Scientist: The target is the putative control protein C.MjaVP from Methanocaldococcus jannaschii.

Its sequence is: MSKSGNKNQNCPKCNNSPWIQRANNFIAQNQNVQTGTKEYYQVEAVKYLLNNGHCGIDCRAKISDIIKGINYPKNREAFQHEVLIPLKQYGIIATLVYPGRKGGVFIPCNNDEIKKVAKQVFKRIESELENLEGSATGVQNIKNLANSLKTTVHNLKNTI

The starting design is a 63-residue minibinder: MLDKEKLAEKVKEYMKEYGFSEDDIASVITLVILEEIRDQGIKVTPLEFANIYDIVEYILNNQ

In silico complex, binder last:
């Protein structure tokens, strides 16, 4: 008899990556945090990602699944601010965030995955500047600024 | 270092001062962030750039 047929978790692990090492160090350094604090839930989220094989850009966890899995008590927006954003700033996780609530959270396997996320951000920035340049009727200094910032975007692209 | 509260205030000022509609807000946020990166001479690594839309999302949710 099947266990509801839900055993399709097949994502490969990315062992020994710098992100895995930082994740393990973060857990070790925060063993004594008080239950219920934001730091506690940061640790629980990292453990969730490791234990459920969410390593790699193609093995993303849904934000809602993490919230449920660690029994996080607040809403999704609080989770993003208290847990996900700090973990990204610590260099432990990455996210792909698309319109709506389609979040994807993962521990990166290598720098190429970070570059892929950055390239998607670059494409969005180019689109936003083109929209402003085309639609900034009557605001010449904004139109000029948008055009000049295309050079900034080009330079950022070359560093990625 | 990008200060998202400062950027959120600057977006409000740009929206009001220049009369942008809500349809333009994502583009205005993008412009304000890039302007700050340029003006502060901030070097942005691929990791930092990948995370820049955390700031965008914060600002969108606080308008």
């Amino acid at each position: 008899m099947s266990k509801s047929g839900n055993k399709n978790q097949n994502c490969p692990k990315c062992n020994n990556s710098p992100w895995i090492q930082r994740a393990n160090n973060f857990i070790a350094q925060n063993q004594n945090v008080q239950t219920g604090t934001k730091e506690y839930y940061q640790v629980e989220a990292v453990k969730y990602l490791l234990n459920n094989g969410h390593c790699g850009i193609d093995c993303r966890a849904k934000i809602s699944d993490i919230i449920k899995g660690i029994n996080y008590p607040k809403n999704r927006e609080a989770f993003q601010h208290e847990v996900l954003i700090p973990l990204k700033q610590y260099g432990i996780i990455a996210t792909l965030v698309y319109p709506g609530r389609k979040g994807g959270v993962f521990i990166p396997c290598n720098n190429d995955e970070i570059k892929k996320v950055a390239k998607q951000v670059f494409k969005r920035i180019e689109s936003e500047l083109e929209n402003l340049e085309g639609s900034a009727t009557g605001v010449q200094n904004i139109k000029n600024l948008a055009n000049s910032l295309k050079t900034t975007v080009h330079n950022l692209k070359n560093t990625i | 270092m990008l200060d998202k509260e400062k950027l959120a205030e600057k977006v409000k000022e740009y929206m009001k001062e220049y009369g942008f509609s809500e349809d333009d807000i994502a583009s205005v946020i993008t412009l304000v962030i890039l302007e700050e990166i340029r003006d502060q001479g901030i070097k942005v690594t691929p990791l930092e750039f990948a995370n820049i839309y955390d700031i965008v999302e914060y600002i969108l949710n606080n308008q």

Where does it sit?

Colleague: It lies on a largely helical surface, where its helices 2 and 3 cover hydrophobic target residues such as I125 and L149, near charged ones such as K88 and E128. All structures and binding effects here are computed predictions, not experimental findings.

Scientist: What does P46A/I55E do in binder helix 3?

Colleague: It far outperforms the start in silico and becomes the baseline. P46 only grazes the target, whereas A46 nestles against target A118, V121 and F122. I55 has no lasting contact, but E55 touches target I85 and hydrogen-bonds to Q89. Closer packing and the polar bond may both contribute.

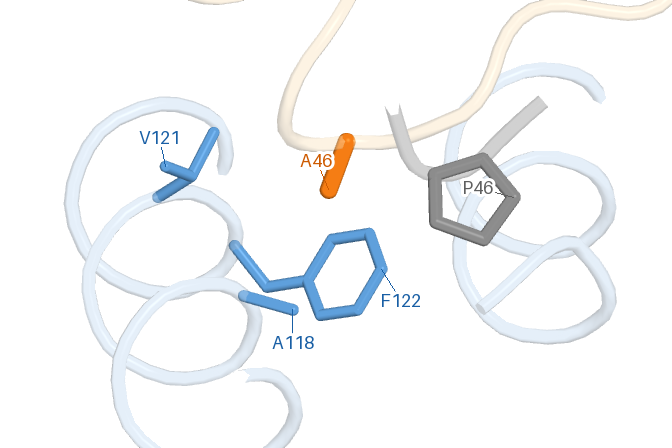
P46A beside target A118, V121 and F122, with the old binder laid onto the new pose, the old side chain gray, the new orange and target residues blue. The close-ups each come from a single predicted structure, whose polar contacts are dashed; the discussion ignores those that don't recur across predictions.

Scientist: From there, what about D24E/A26S/Y53K?

Colleague: It scores far below the baseline. Beforehand, binder D24 hydrogen-bonds to target T137, A26 skims target E128, and Y53 has no steady partner. The variant cannot be placed reliably, and those contacts do not explain why.

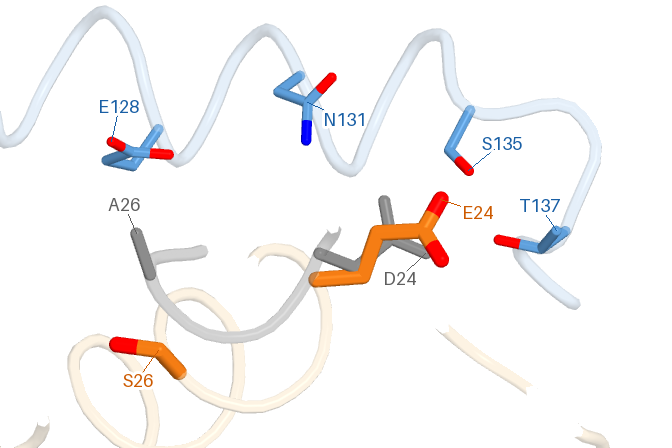
D24E/A26S overlaid on the earlier pose, near target E128, N131, S135 and T137.

Scientist: And D24E/L31T, both in helix 2?

Colleague: That is predicted to be strongly deleterious, with no dependable pose. Binder L31 normally fits among target L132, I142, L145, A146 and L149. A short, polar threonine probably fills that greasy patch poorly, though this round cannot separate it from D24E.

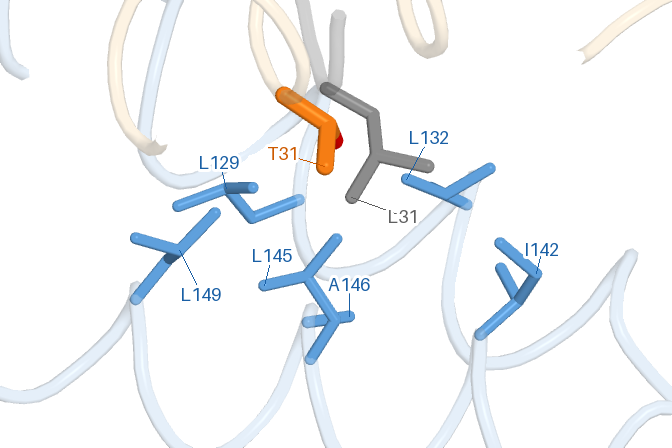
L31T with target L129, L132, I142, L145, A146 and L149.

Scientist: How does T30L/N51D fare?

Colleague: It is expected to hurt greatly. In the baseline, binder T30 rests on target I125 and E128, and N51 hydrogen-bonds to target K88. Leucine might crowd the threonine's space, but the variant's placement is too uncertain to tell.

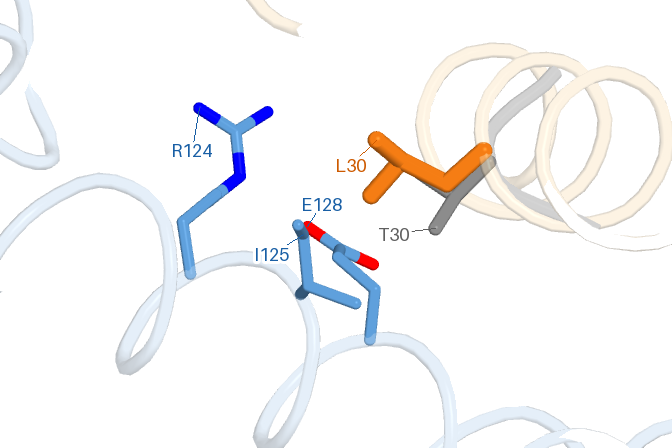
T30L with target R124, I125 and E128.

Scientist: What happens with A50S/E55I?

Colleague: It underperforms badly in silico and has no trustworthy pose. Serine puts a hydroxyl where binder A50 meets hydrophobic target V121, and isoleucine cannot make E55's hydrogen bond to target Q89. Either could be costly.

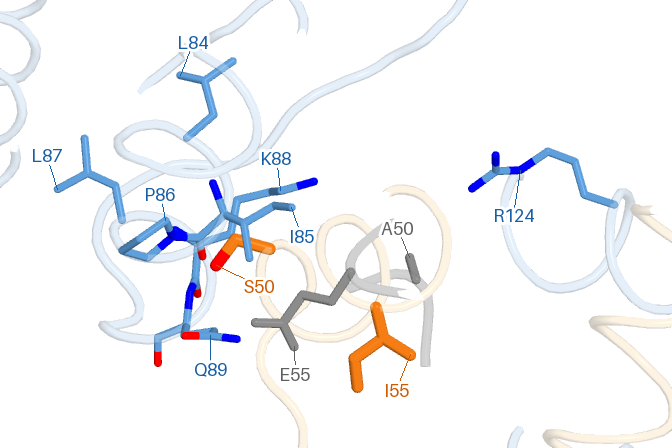
A50S/E55I overlaid on the earlier pose, near target I85, K88, Q89 and R124.

Scientist: And D24E/A26S/N51V?

Colleague: This is predicted to be neutral, so the baseline stays. Binder E24 keeps the hydrogen bond to target T137 and adds one to S135, while S26 bonds to target E128. Binder V51 trades a hydrogen bond with target K88 for packing against K88 and Q89. Since D24E and A26S are tolerated here, suspicion in their earlier rounds falls on L31T and Y53K, at least in those combinations.

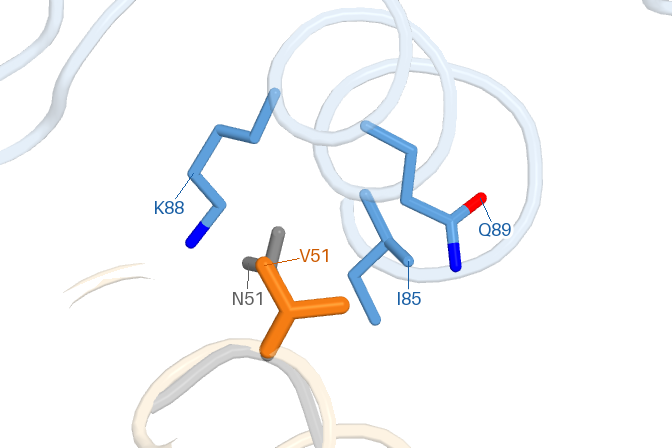
N51V with target I85, K88 and Q89.

Scientist: What does L34E/F49A/Y58F do?

Colleague: It is predicted to be very harmful, and no reliable pose emerges. Binder L34 normally contacts target L129, L149 and V153, F49 meets target I125, and Y58 lies against target E77 and H81. Burying a charge at 34 and removing the ring at 49 are plausible causes, although neither is isolated.

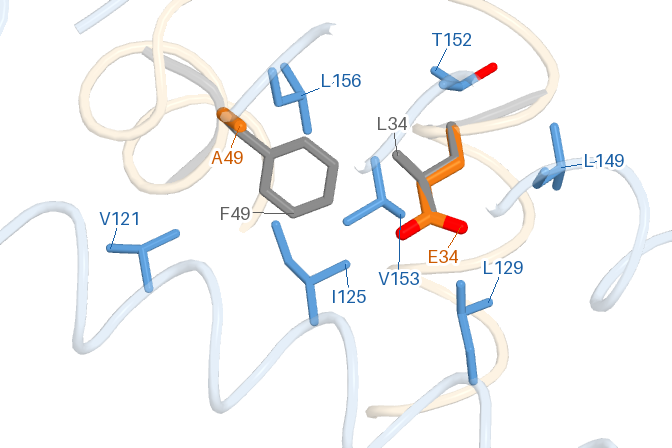
L34E/F49A overlaid on the earlier pose, near target I125, L129, L149 and V153.

Scientist: How about L31M/E55L?

Colleague: It scores far below the baseline. Binder M31 retains target L132, L145 and L149 but loses I142 and A146, and L55 gives up target I85 and Q89. The binder shifts, and its N51 leaves target K88. Leucine's branched shape at 31 and a polar group at 55 may both matter.

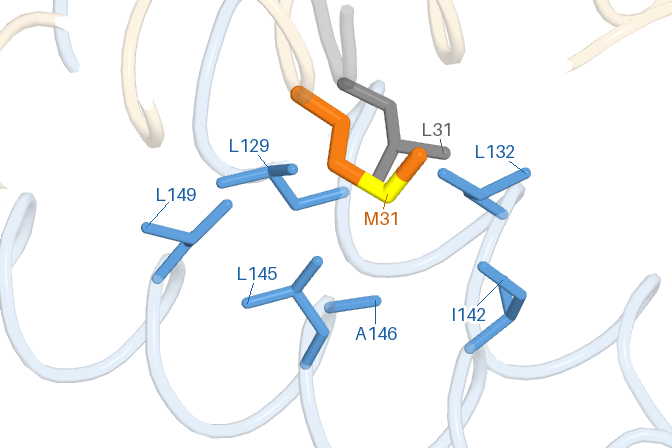
L31M with target L129, L132, I142, L145, A146 and L149.

Scientist: What comes of A26S/Q40R/N61K?

Colleague: It is predicted to be harmless but no improvement, so it is not kept. Binder S26 gains a hydrogen bond to target E128, while K61 loses asparagine's bond to target E77 and merely brushes it. These may cancel. Position 40 has no stable contact either way.

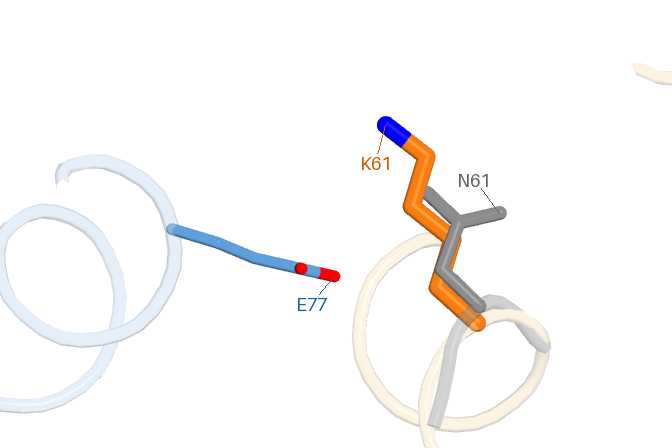
N61K with target E77.

Scientist: And L34F/A46V?

Colleague: The pair scores about level with the baseline, which stands. Binder F34 adds target I125, T152 and L156 to leucine's contacts, and V46 adds target L156, I160 and a backbone hydrogen bond to T159. However, binder T30 loses target I125, and L47 loses target I114. Larger hydrophobic residues seem to fit while mostly redistributing the packing.

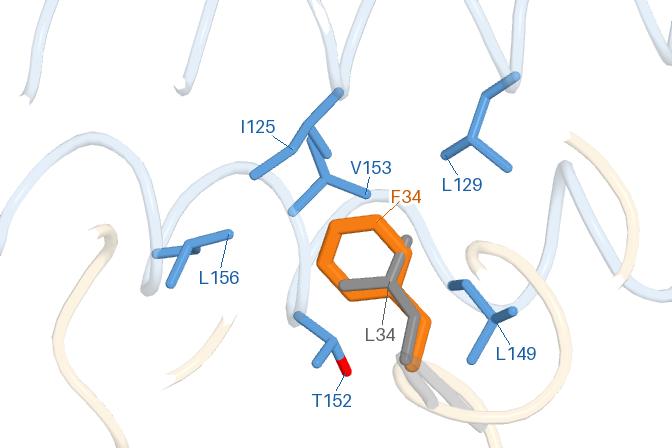
L34F with target I125, L129, L149, T152, V153 and L156.

Scientist: What about T30A/E35K in helix 2?

Colleague: It is expected to hurt severely. Binder A30 loses target I125 and scarcely reaches E128, while K35 keeps target L145 and adds L149. Position 30 may need threonine's size and hydroxyl, which would also fit the T30L round, but the charge reversal at 35 could contribute.

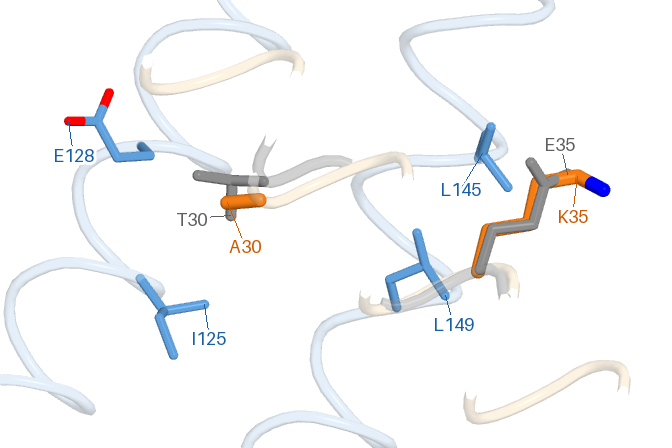
T30A/E35K with target I125, E128, L145 and L149.

Scientist: How does A26E/E35Q/L47I do?

Colleague: It underperforms the baseline in silico. Binder E26 brings a negative charge close to target E128, and I47 retains target V117 but loses I114 and A118. Binder Q35 touches target L145 just as glutamate does. Repulsion and thinner packing are the likelier explanations.

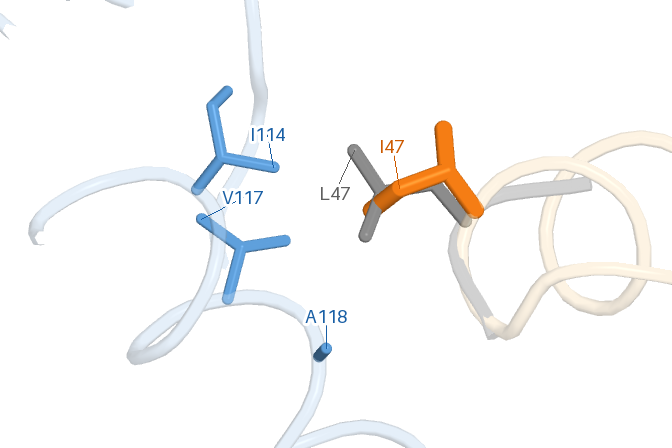
L47I with target I114, V117 and A118.

Scientist: And N51V/Y53K/N61K in helix 3?

Colleague: It is predicted to be beneficial and becomes the baseline. Where Y53 has no steady contact, K53 forms a salt bridge with target E128, despite the nearby positive R124. Binder V51 and K61 swap hydrogen bonds for packing, the former against target K88 and Q89, the latter against E77. Binder T30 also gains a hydrogen bond to target E128 as S27 loses one.

The salt bridge is a tempting explanation, since the other substitutions appear in neutral rounds. Yet Y53K fares very poorly alongside D24E/A26S, so any benefit seems to depend on context.

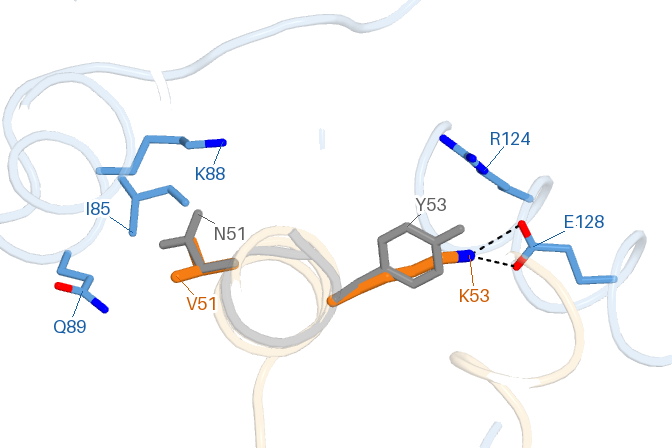
N51V/Y53K with target I85, K88, Q89, R124 and E128.

Scientist: On that baseline, what does F49Y/E57Y do?

Colleague: It scores far below it, with no credible pose. Binder F49 sits against target I125 and L156, where tyrosine's hydroxyl might be buried without a partner. Binder E57 has no persistent target contact, but an effect from replacing it cannot be excluded.

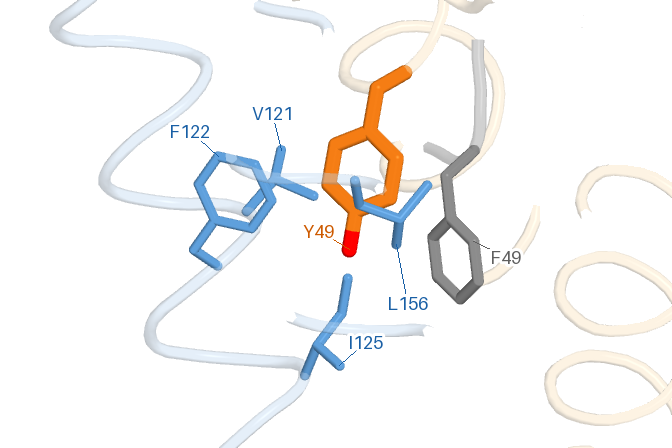
F49Y overlaid on the earlier pose, near target V121, F122, I125 and L156.

Scientist: What about F49D/D54S?

Colleague: That is predicted to be highly deleterious, and the placement is again uncertain. Aspartate puts a charge in place of the ring facing target I125 and L156. Binder D54 touches target I85 and forms a salt bridge with K88, which serine cannot reproduce. Both losses plausibly matter.

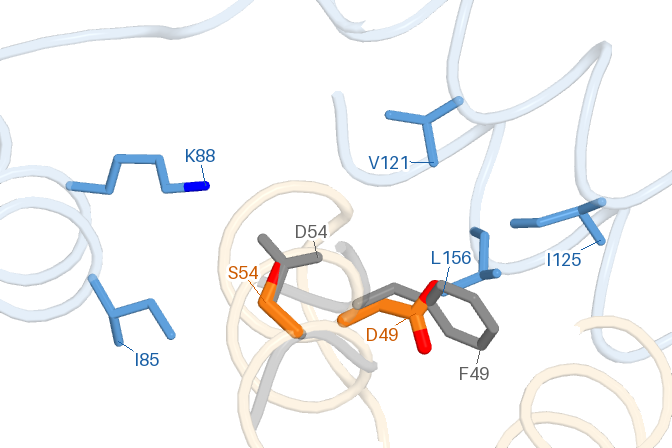
F49D/D54S overlaid on the earlier pose, near target I85, K88, V121, I125 and L156.

Scientist: And L34M/V44Y/N62H?

Colleague: It is expected to hurt. Binder M34 exchanges target L129 for I125. In the binder's loop, Y44 keeps the backbone bond to target T159 but loses L156, as does binder F49. Binder H62 touches target E77 without asparagine's hydrogen bond. Uncovering L156 may be part of the cost.

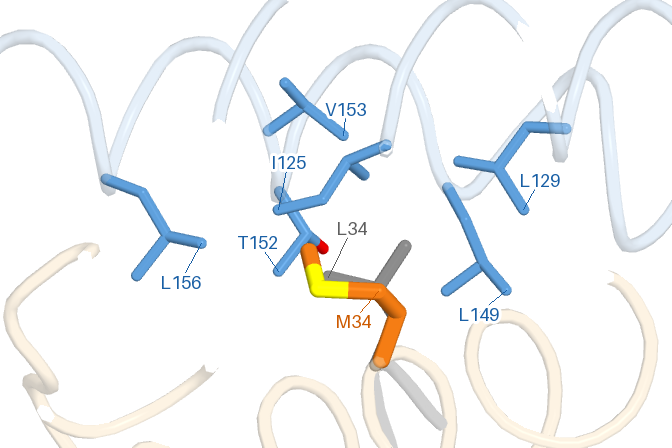
L34M with target I125, L129, L149, T152, V153 and L156.

Scientist: Which design comes out best overall?

Colleague: The one carrying P46A/N51V/Y53K/I55E/N61K, which far outperforms the start in silico and has a confidently predicted interface.

Its sequence is: MLDKEKLAEKVKEYMKEYGFSEDDIASVITLVILEEIRDQGIKVTALEFAVIKDEVEYILKNQ

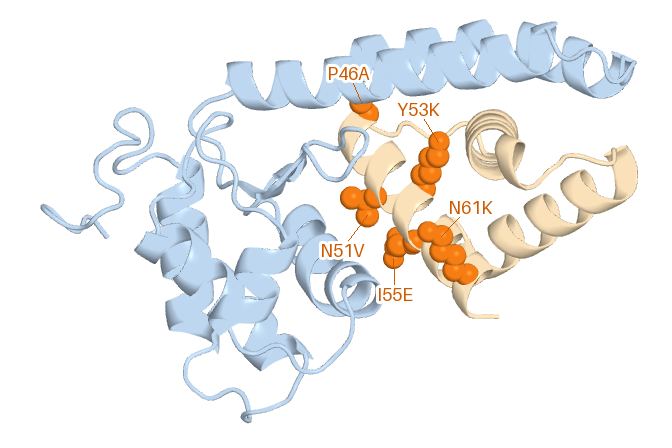
The final complex, with the target pale blue, the binder pale orange and side chains that differ from the start as orange spheres.

Scientist: So what does this target want from a binder?

Colleague: The predictions favor a hydrophobic center. That means binder L31 against target L132 and L145, leucine or phenylalanine at 34 against target L129 and L149, and V44 and F49 covering target L156. Alanine or valine at 46, with L47 and A50, suits the target helix from I114 to F122.

Around that center, they favor matched polar groups: binder T30 and K53 by target E128, D54 by target K88, E55 near target I85 and Q89, and N62 by target E77.

They argue against polar or charged residues at binder 31, 34, 49 and 50, hydrophobic ones at 55, and an acid beside target E128. Because the substitutions come in groups, each preference is an inference, and extra contacts alone do not guarantee better predicted binding.